# Reading the interface between a minibinder and YfiR

The target is the negative regulator YfiR from Pseudomonas aeruginosa: MPSLPTLQPLDLYRRTLACLVLAVSCLGGGGLWADDARTSIEQRSNAVSQVLLGIFSYVRWPKEPAVLQLCVVGPTEYADGLLRGMVQANGRRVHAERRAVDNPDLGTLCNVIYLGVVDERERQQVFRSLAGHPVLSISERGTECSVGSMFCLNVGGPRITFEANLDSIARSGVRVHPSVLKLARRQATP

The starting design is an 83-residue minibinder: MAERYLEEPDNPDLDELAALGRSGDSKIRLDVDGDEIAVLVVFRENGEPYAEVLELDEDGPDDDYRVTRARISPEEFERLLAQ

Here is the predicted structure of the unmutated complex.
């Protein structure tokens, strides 16, 4: 005999109370939890922006653009600060925009690539589109920095650090001042 | 280490230094020891083995780095290349 689940009044009260407790816990704990998580993401996003501005100050393009074009490519966690735009210390505006992984024109559209989480095929596709173009490449994270971006961030710890890929730097078409290696050891304070 | 022999009229940028390490008979290495940061490149030029070292102090000014190129022995070259 098919029966709808018969709820006793106490069972309905317990379900309703559990929903209210979960809702109150979500609102109360979720409020504190959401504020803590949002604050951490915002702090890390601001620190990413500061690290990138630091890196940019050590990089020279063959023909310096009036506006530095920053392309955010692939899914990212900490790019919100970048996407709002930045201004370098010399007054040059940094314009940030999301671009598709499979955009064949990334090398001509972008002065900087900020690369999110991509698989091996996507990564190869991006770097093929950059080949022969003077583009600064930075990964938010990567499986291995030795195959791709010039700089690879580690955002997960208490401080943002990054590694430099010297082979990628040599192939990039941009000039990189050696003192960027000092910045790699400094940590942005969230 | 104490070998300072070739003057470079313009200090290379990091991309130029790293380009020396892209040949098939070369190697580039980043070394960090306390406040000292060094990039070592070993390579051959016209058949002769060289080491080029860029040195900077983490606490120093940005324009205070040195590049030194020295000819090294074939034995030293092979030892460095194998590392």
């Amino acid at each position: 005999m098919p029966s709808l689940p018969t709820l006793q009044p106490l069972d309905l009260y317990r379900r309703t109370l559990a929903c209210l407790v979960l809702a109150v816990s979500c609102l109360g704990g979720g409020g504190l939890w959401a504020d803590d998580a949002r604050t951490s993401i915002e702090q890390r996003s601001n620190a990413v922006s500061q690290v990138l501005l630091g890196i940019f100050s050590y990089v020279r393009w063959p023909k310096e653009p009036a506006v530095l074009q920053l392309c955010v490519v692939g899914p990212t966690e900490y790019a919100d600060g970048l996407l709002r735009g930045m201004v370098q210390a010399n007054g040059r505006r940094v314009h940030a925009e999301r671009r598709a992984v499979d955009n064949p024109d990334l090398g001509t559209l972008c002065n900087v690539i900020y690369l999110g989480v991509v698989d091996e095929r996507e990564r190869q596709q991006v770097f093929r589109s950059l080949a022969g173009h003077p583009v600064l490449s930075i990964s938010e994270r990567g499986t291995e920095c030795s195959v791709g971006s010039m700089f690879c961030l580690n955002v997960g710890g208490p401080r943002i650090t990054f590694e430099a890929n010297l082979d990628s730097i040599a192939r990039s078409g941009v000039r990189v001042h050696p003192s960027v290696l000092k910045l790699a050891r400094r940590q942005a304070t969230p | 280490m104490a070998e300072r022999y070739l003057e470079e009229p313009d200090n290379p940028d990091l991309d130029e230094l790293a380009a020396l390490g892209r040949s098939g008979d070369s190697k580039i290495r980043l070394d960090v020891d306390g406040d000292e940061i060094a990039v070592l490149v070993v390579f051959r030029e016209n058949g002769e083995p060289y080491a080029e070292v860029l040195e900077l102090d983490e606490d120093g000014p940005d324009d205070d780095y040195r590049v030194t190129r020295a000819r090294i022995s074939p034995e030293e070259f092979e030892r460095l290349l194998a590392q």

The site centres on target residues 166 to 186, where nonpolar L166, I169, V176, P178 and L181 lie among positively charged R171, R175, K182 and R185. The binder meets it with its first helix, several strands and their loops. All structures and binding outcomes here come from computation, and none has been measured in an experiment.

Each round alters the running best and is compared with it. Target residues are labelled as such, and all others belong to the binder.

## The strands and surrounding loops

What does D13→S/E16→Q/I37→F do? Loop residue D13 and helix residue E16 form salt bridges with target R175, while I37, on the second strand, rests against target L181, K182 and R185.

The design is about as likely to bind as before, by the model, so the starting design stays. S13 and Q16 hydrogen-bond to target R175, and F37 keeps the isoleucine's neighbours. Each new side chain seems able to do a similar job.

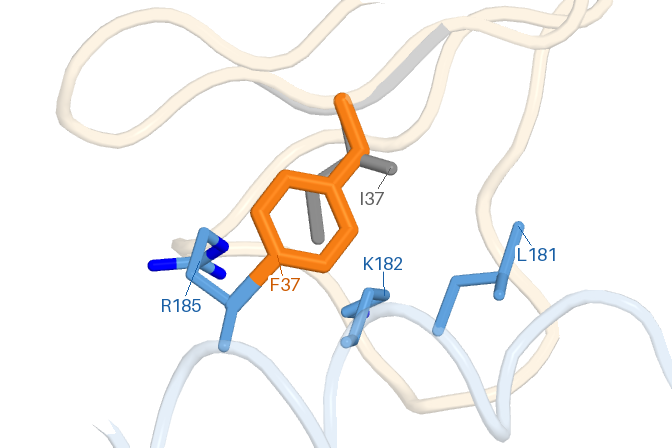
I37→F is shown with the old side chain in gray, the new one in orange, and target L181, K182 and R185 in blue. Throughout, dashed lines are the polar contacts of just the one model drawn; some don't hold up in repeat predictions, and the text doesn't count them.

How does I37→E/L56→D/P61→D fare? I37 covers target L181, third-strand L56 touches target P178 and K182, and the loop backbone at P61 hydrogen-bonds to target K182.

This variant is expected to be a far weaker binder and is dropped. It has no reliable placement on the target. Burying carboxylates where nonpolar side chains sat is probably costly, though no single substitution can be blamed.

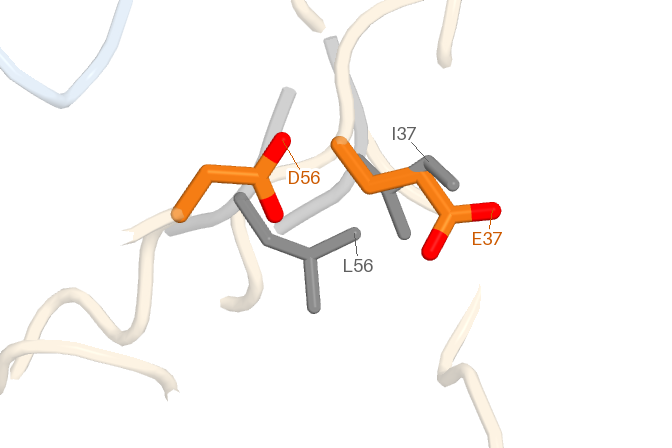
I37→E and L56→D appear with no target residue near enough to draw.

What follows from the loop substitutions G60→W/D62→L? The G60 backbone hydrogen-bonds to target K182. D62 forms a salt bridge with that lysine and hydrogen bonds with target Y58 and S179.

By the model, the result is far less likely to bind, and it is set aside. Its position is too uncertain to assign contacts. Tryptophan may distort a turn that glycine allows, and leucine cannot supply aspartate's polar side-chain bonds.

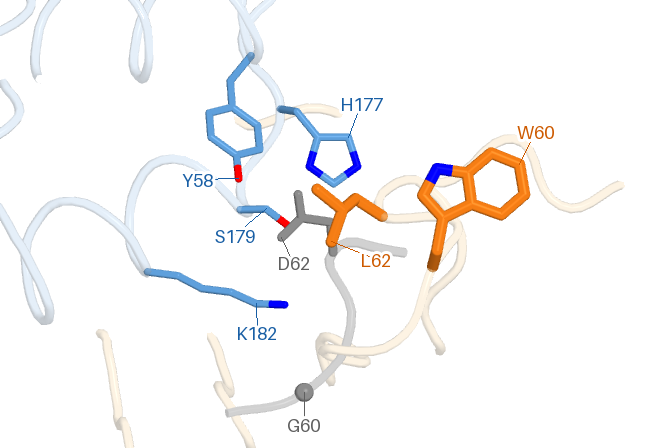
G60→W and D62→L are drawn with target Y58, H177, S179 and K182.

What about D13→W/G34→Y/D57→Q? D13 pairs with target R175, the loop backbone at G34 hydrogen-bonds to target R185, and third-strand D57 only grazes target K182.

A much weaker binder is expected, so the starting design remains. No dependable arrangement of the complex emerges. Large aromatic rings may be hard to fit into these loops, but their separate effects are unknown.

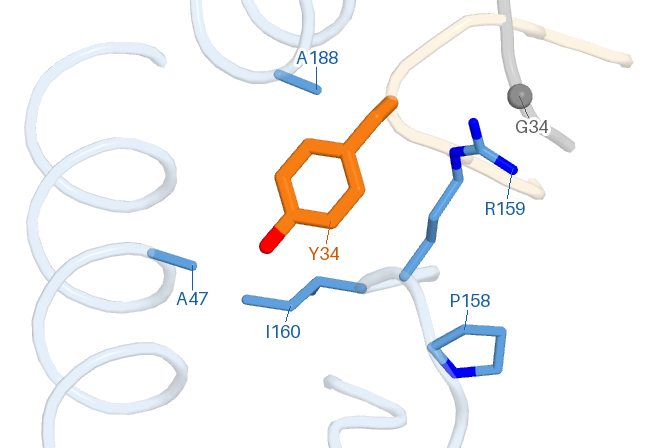
G34→Y is shown with target A47, P158, R159, I160 and A188.

What comes of D31→E/E36→H? These positions, on the first and second strands, make no lasting contact with the target.

The design is slightly more likely to bind, by the model, and becomes the running best. Neither new residue engages the target, although helix residue L14 now meets target P178. The contacts offer no direct explanation.

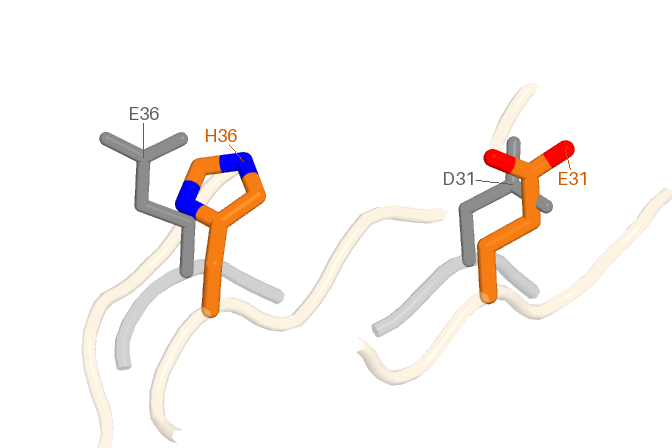
D31→E and E36→H are shown, with no target residue close enough to include.

## The first helix and the arginines around the site

How does the design respond to R22→D/E58→Y? R22, in the loop after the first helix, forms a salt bridge with target D167 and lies against target A170 and R171. Loop residue E58 pairs with target R185.

Expected binding is about the same, and neither substitution is kept. D22 pairs with target R171 but sits near target D167, exchanging one attraction and repulsion for another. The new tyrosine lies along target K182 and R185 and hydrogen-bonds to the latter's backbone. Gains and losses may cancel.

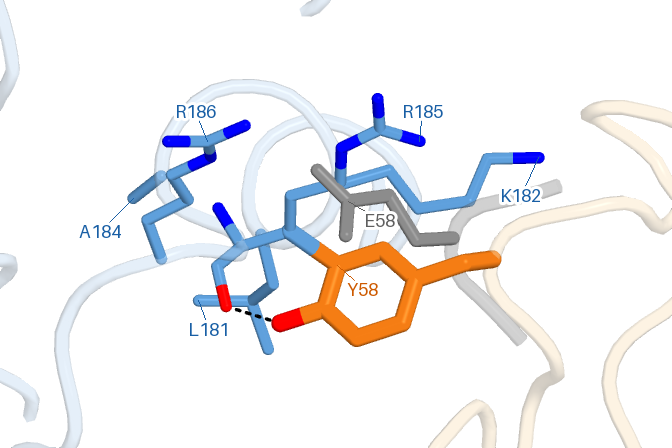
E58→Y is drawn among target L181, K182, A184, R185 and R186.

What happens with P9→D/D15→T? Loop residue P9 has no steady partner on the target. D15, in the first helix, touches target I169, pairs with target R175 and hydrogen-bonds to the backbone of target V176.

This design is expected to be a stronger binder, and both substitutions carry forward. T15 gives up the salt bridge, stays against target I169 and hydrogen-bonds to the backbone of both target V174 and V176. D9 makes no steady contact, so threonine's fit against this loop is the likelier cause, though it is not isolated.

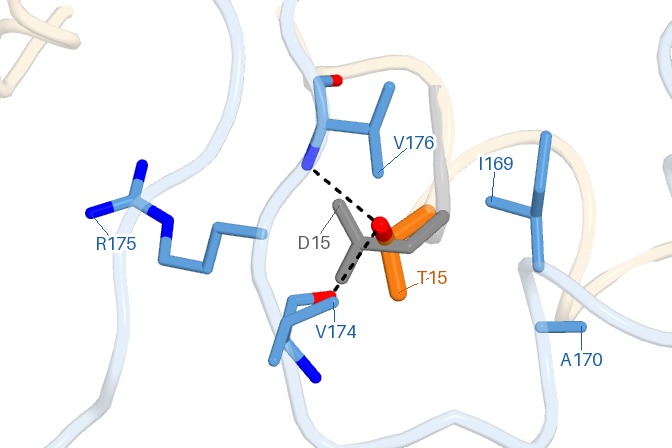
D15→T appears beside target I169, A170, V174, R175 and V176.

What does T15→S do alone? It removes a methyl group from the residue that touches target I169 and bonds to target V174 and V176.

The variant is less likely to bind, by the model, so T15 stays. Serine keeps the hydrogen bonds but loses target I169. Threonine's branch plausibly both fills space and steadies its hydroxyl.

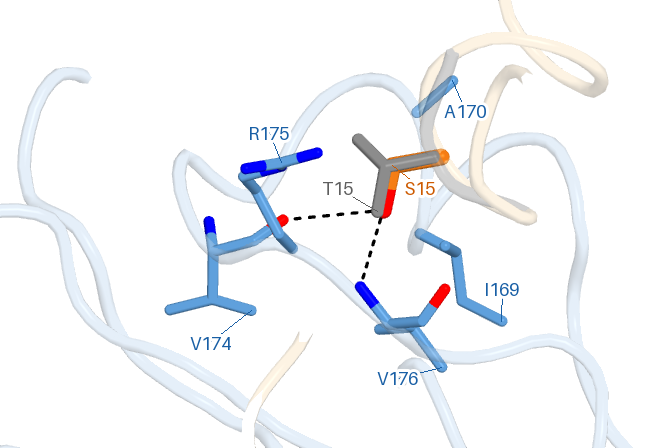
T15→S is shown against target I169, A170, V174, R175 and V176.

Where does E58→D/Y65→V/Q83→A lead? Among these loop residues, E58 pairs with target R185, Y65 leans on target H177 and P178, and Q83 has no regular contact.

The model finds it about equally likely to bind, leaving the running best unchanged. The binder shifts, with D58 keeping the salt bridge and adding a backbone hydrogen bond to target R186. V65 retains only target P178, and A83 brushes target P2. New contacts near the binder's N-terminus may offset the lost ring.

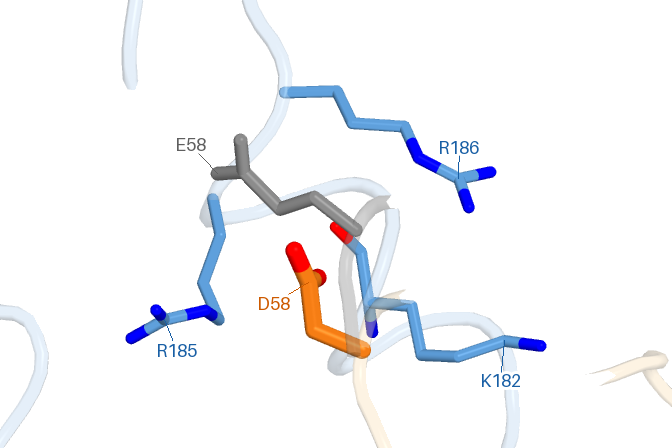
E58→D is drawn with target K182, R185 and R186.

How does L6→Q/I37→Q/R71→F turn out? Loop residue L6 touches target R60, I37 lies against target L181, K182 and R185, and fourth-strand R71 has no steady target contact.

It is probably less likely to bind, by the model, and is not kept. Q6 hydrogen-bonds to target R175, while Q37 bonds to the backbone of target L181 and loses target K182. A polar amide may suit this patch less well than isoleucine or phenylalanine, but both result and cause are uncertain.

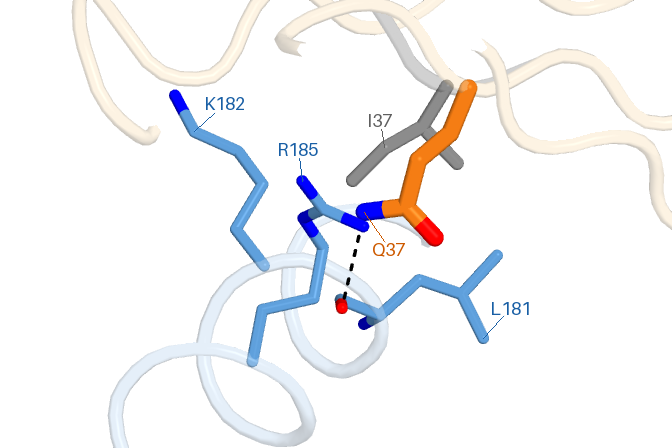
I37→Q appears with target L181, K182 and R185.

## The third strand and the edges of the site

What is the effect of E58→A? The glutamate lies against target R185 and forms a salt bridge with it.

The alanine design is expected to be a stronger binder and becomes the running best. A58 only skims target K182 and R186, so the contacts do not explain the gain. An exposed salt bridge may return too little to pay for restraining a flexible side chain.

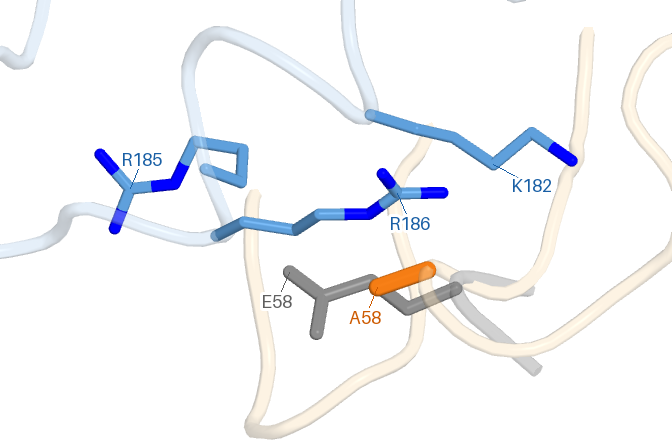
E58→A is shown near target K182, R185 and R186.

What does L54→N/A58→D bring? L54, on the third strand, sits against target P178, and A58 lightly touches target K182 and R186.

By the model, this pair is far less likely to bind, and it is discarded. The binder cannot be placed with confidence. Since an earlier round tolerates D58 in another combination, suspicion falls on losing leucine's nonpolar cover over target P178.

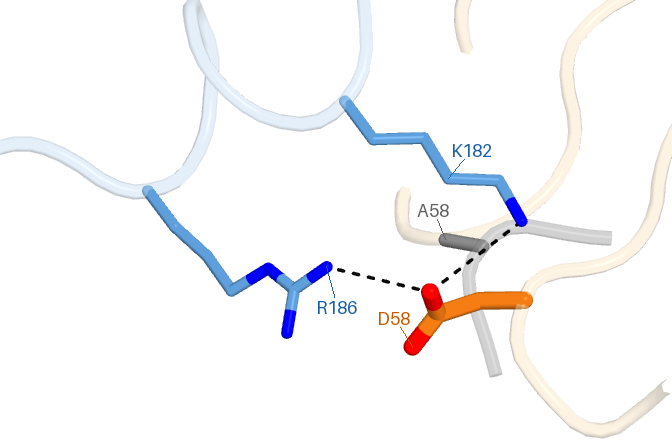
A58→D is drawn beside target K182 and R186.

How does R22→A fare? The arginine pairs with target D167 and touches target A170 and the like-charged target R171.

A weaker binder is expected, and R22 is retained. A22 hardly reaches target A170, and T15 loses contact with target I169. Arginine and the earlier aspartate each find a charged partner here, which may be what alanine lacks.

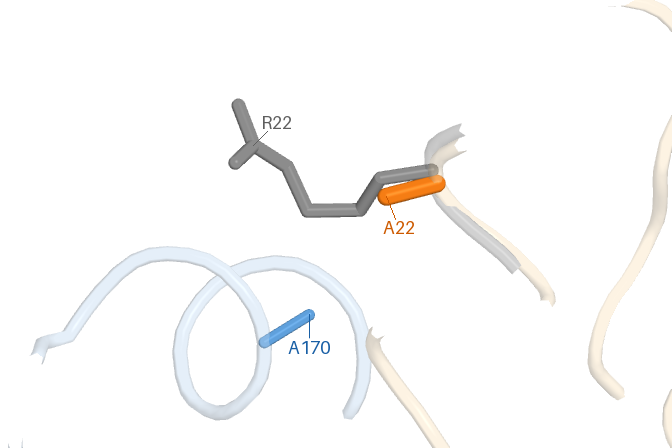
R22→A appears with target A170.

## The first helix and the target loop

What results from N11→P/L17→V/G21→A? L17 is in the first helix, the others are in its flanking loops, and none contacts the target consistently.

The design is more likely to bind, by the model, and all three substitutions join the running best. They remain off the interface, but L14 gains target I169 and L6 meets target R60 and R175. The salt bridge from R22 to target D167 disappears, so it seems dispensable. Stiffer loops may seat the helix better.

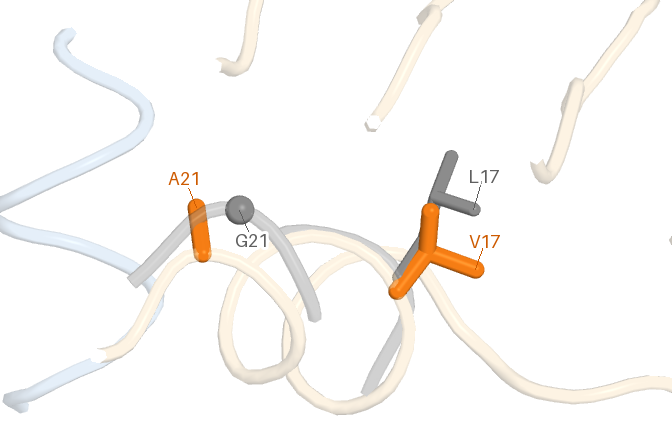
L17→V and G21→A are shown without any target residue in drawing range.

What happens when T15→S/Y65→V are combined? T15 touches target I169 and bonds to the backbone of target V174 and V176, while Y65 rests on target H177 and P178.

The combination is expected to be a weaker binder and is left behind. S15 keeps target I169 this time but loses the bond to target V176, and V65 loses target H177. This fits serine being less firmly positioned than threonine, although valine may contribute.

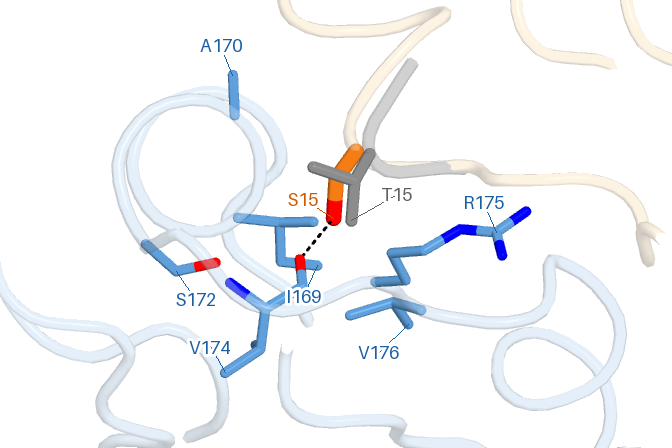
T15→S is drawn with target I169, V174, V176 and their neighbours.

And T15→M? A longer, nonpolar side chain replaces the threonine that meets target I169, V174 and V176.

By the model, it is less likely to bind, so threonine stays. Methionine spreads over target I169, A170, G173, V174 and R175 but makes none of threonine's hydrogen bonds. Broader contact apparently cannot make up for leaving that backbone without its polar partner.

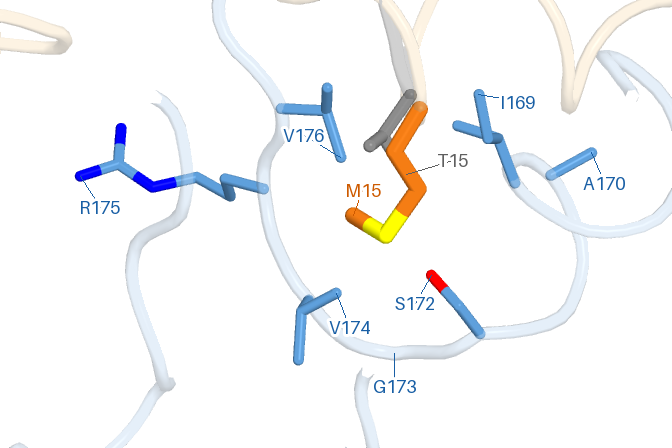
T15→M is shown among target I169, A170 and S172 through V176.

## The sheet face and the outer loops

What does L56→M change? In the running best, this third-strand leucine lies against target S179 and K182.

It is expected to be about as strong a binder, and L56 remains. Methionine touches target P178 and K182, suggesting that either nonpolar chain can serve. T15 also loses target I169, so that contact alone may not be decisive.

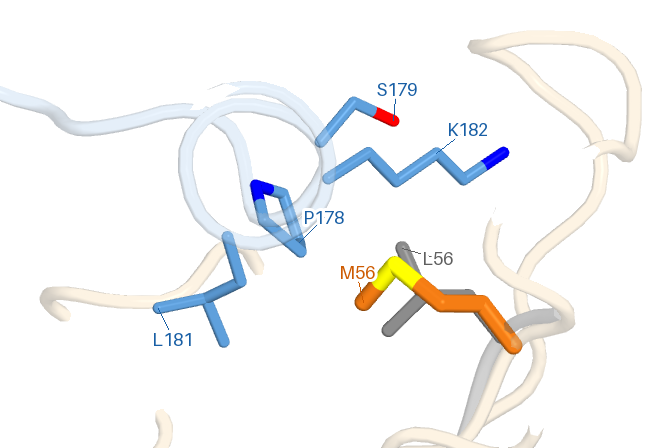
L56→M appears beside target P178, S179, L181 and K182.

How does I37→V/D62→V play out? I37 spans target L181, K182 and R185. D62 hydrogen-bonds to target Y58 and, through its backbone, to target S179.

This variant is expected to be a weaker binder and is not adopted. V37 reaches only target L181. V62 keeps the backbone bond but touches target Y58 without hydrogen-bonding to it. Shorter reach, the missing polar bond or both could be responsible.

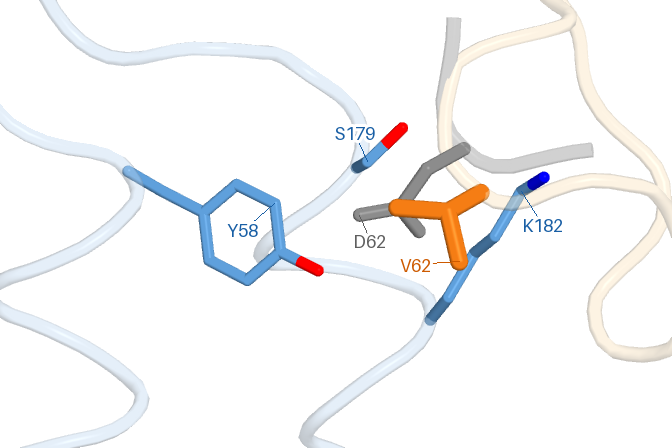
D62→V is drawn with target Y58, S179 and K182.

What comes of L6→D/P11→N? In the N-terminal loop, L6 touches target R60 and R175, while P11 has no steady target partner.

The design is about as likely to bind, by the model, and the running best stands. D6 trades those contacts for a backbone hydrogen bond to target R175, and A2 picks up target S57 and Y58. This segment appears adaptable, and proline may not be essential to the earlier gain.

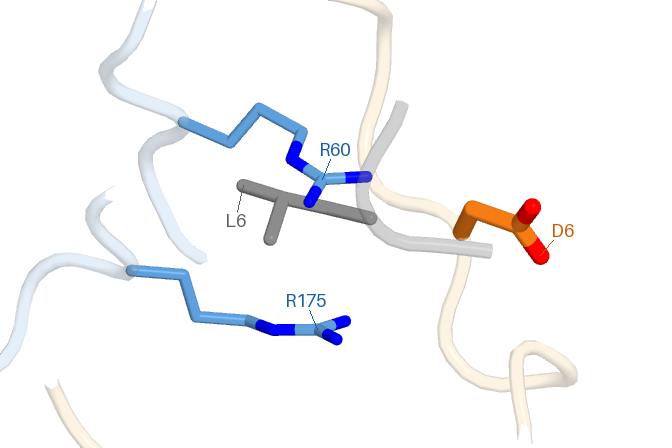
L6→D is shown with target R60 and R175.

## The whole interface

The overall best design carries P9→D/N11→P/D15→T/L17→V/G21→A/D31→E/E36→H/E58→A and is expected to be a far stronger binder than the start.

Its sequence is: MAERYLEEDDPPDLTEVAALARSGDSKIRLEVDGDHIAVLVVFRENGEPYAEVLELDADGPDDDYRVTRARISPEEFERLLAQ

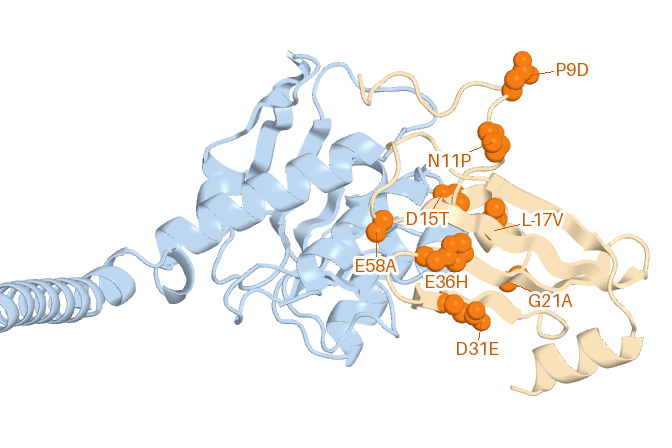
The final complex has the target in pale blue and the binder in pale orange, with side chains that differ from the start as orange spheres.

The predictions favor a helix fastened to the target's loop backbone. L14 bonds backbone to backbone with target V176 and nestles among target L166, I169, P178 and L181. Beside it, position 15 does best with threonine's small, branched hydroxyl side chain, while D13 and E16 pair with target R175.

On the sheet, they favor sizeable nonpolar residues at 37, 54 and 56, covering target P178 through K182. In the loops, they favor glycine at 34 and 60 and a hydrogen-bonding aspartate at 62. These preferences rest mostly on combined substitutions. Single substitutions favor alanine over glutamate at 58 and arginine over alanine at 22, although R22 is not among the final contacts.

The predictions argue against serine or methionine at 15, polar or charged residues on the sheet's contact face, and bulky rings in place of the loop glycines. Despite the site's positive charge, they favor close fit and backbone hydrogen bonds over simply adding salt bridges.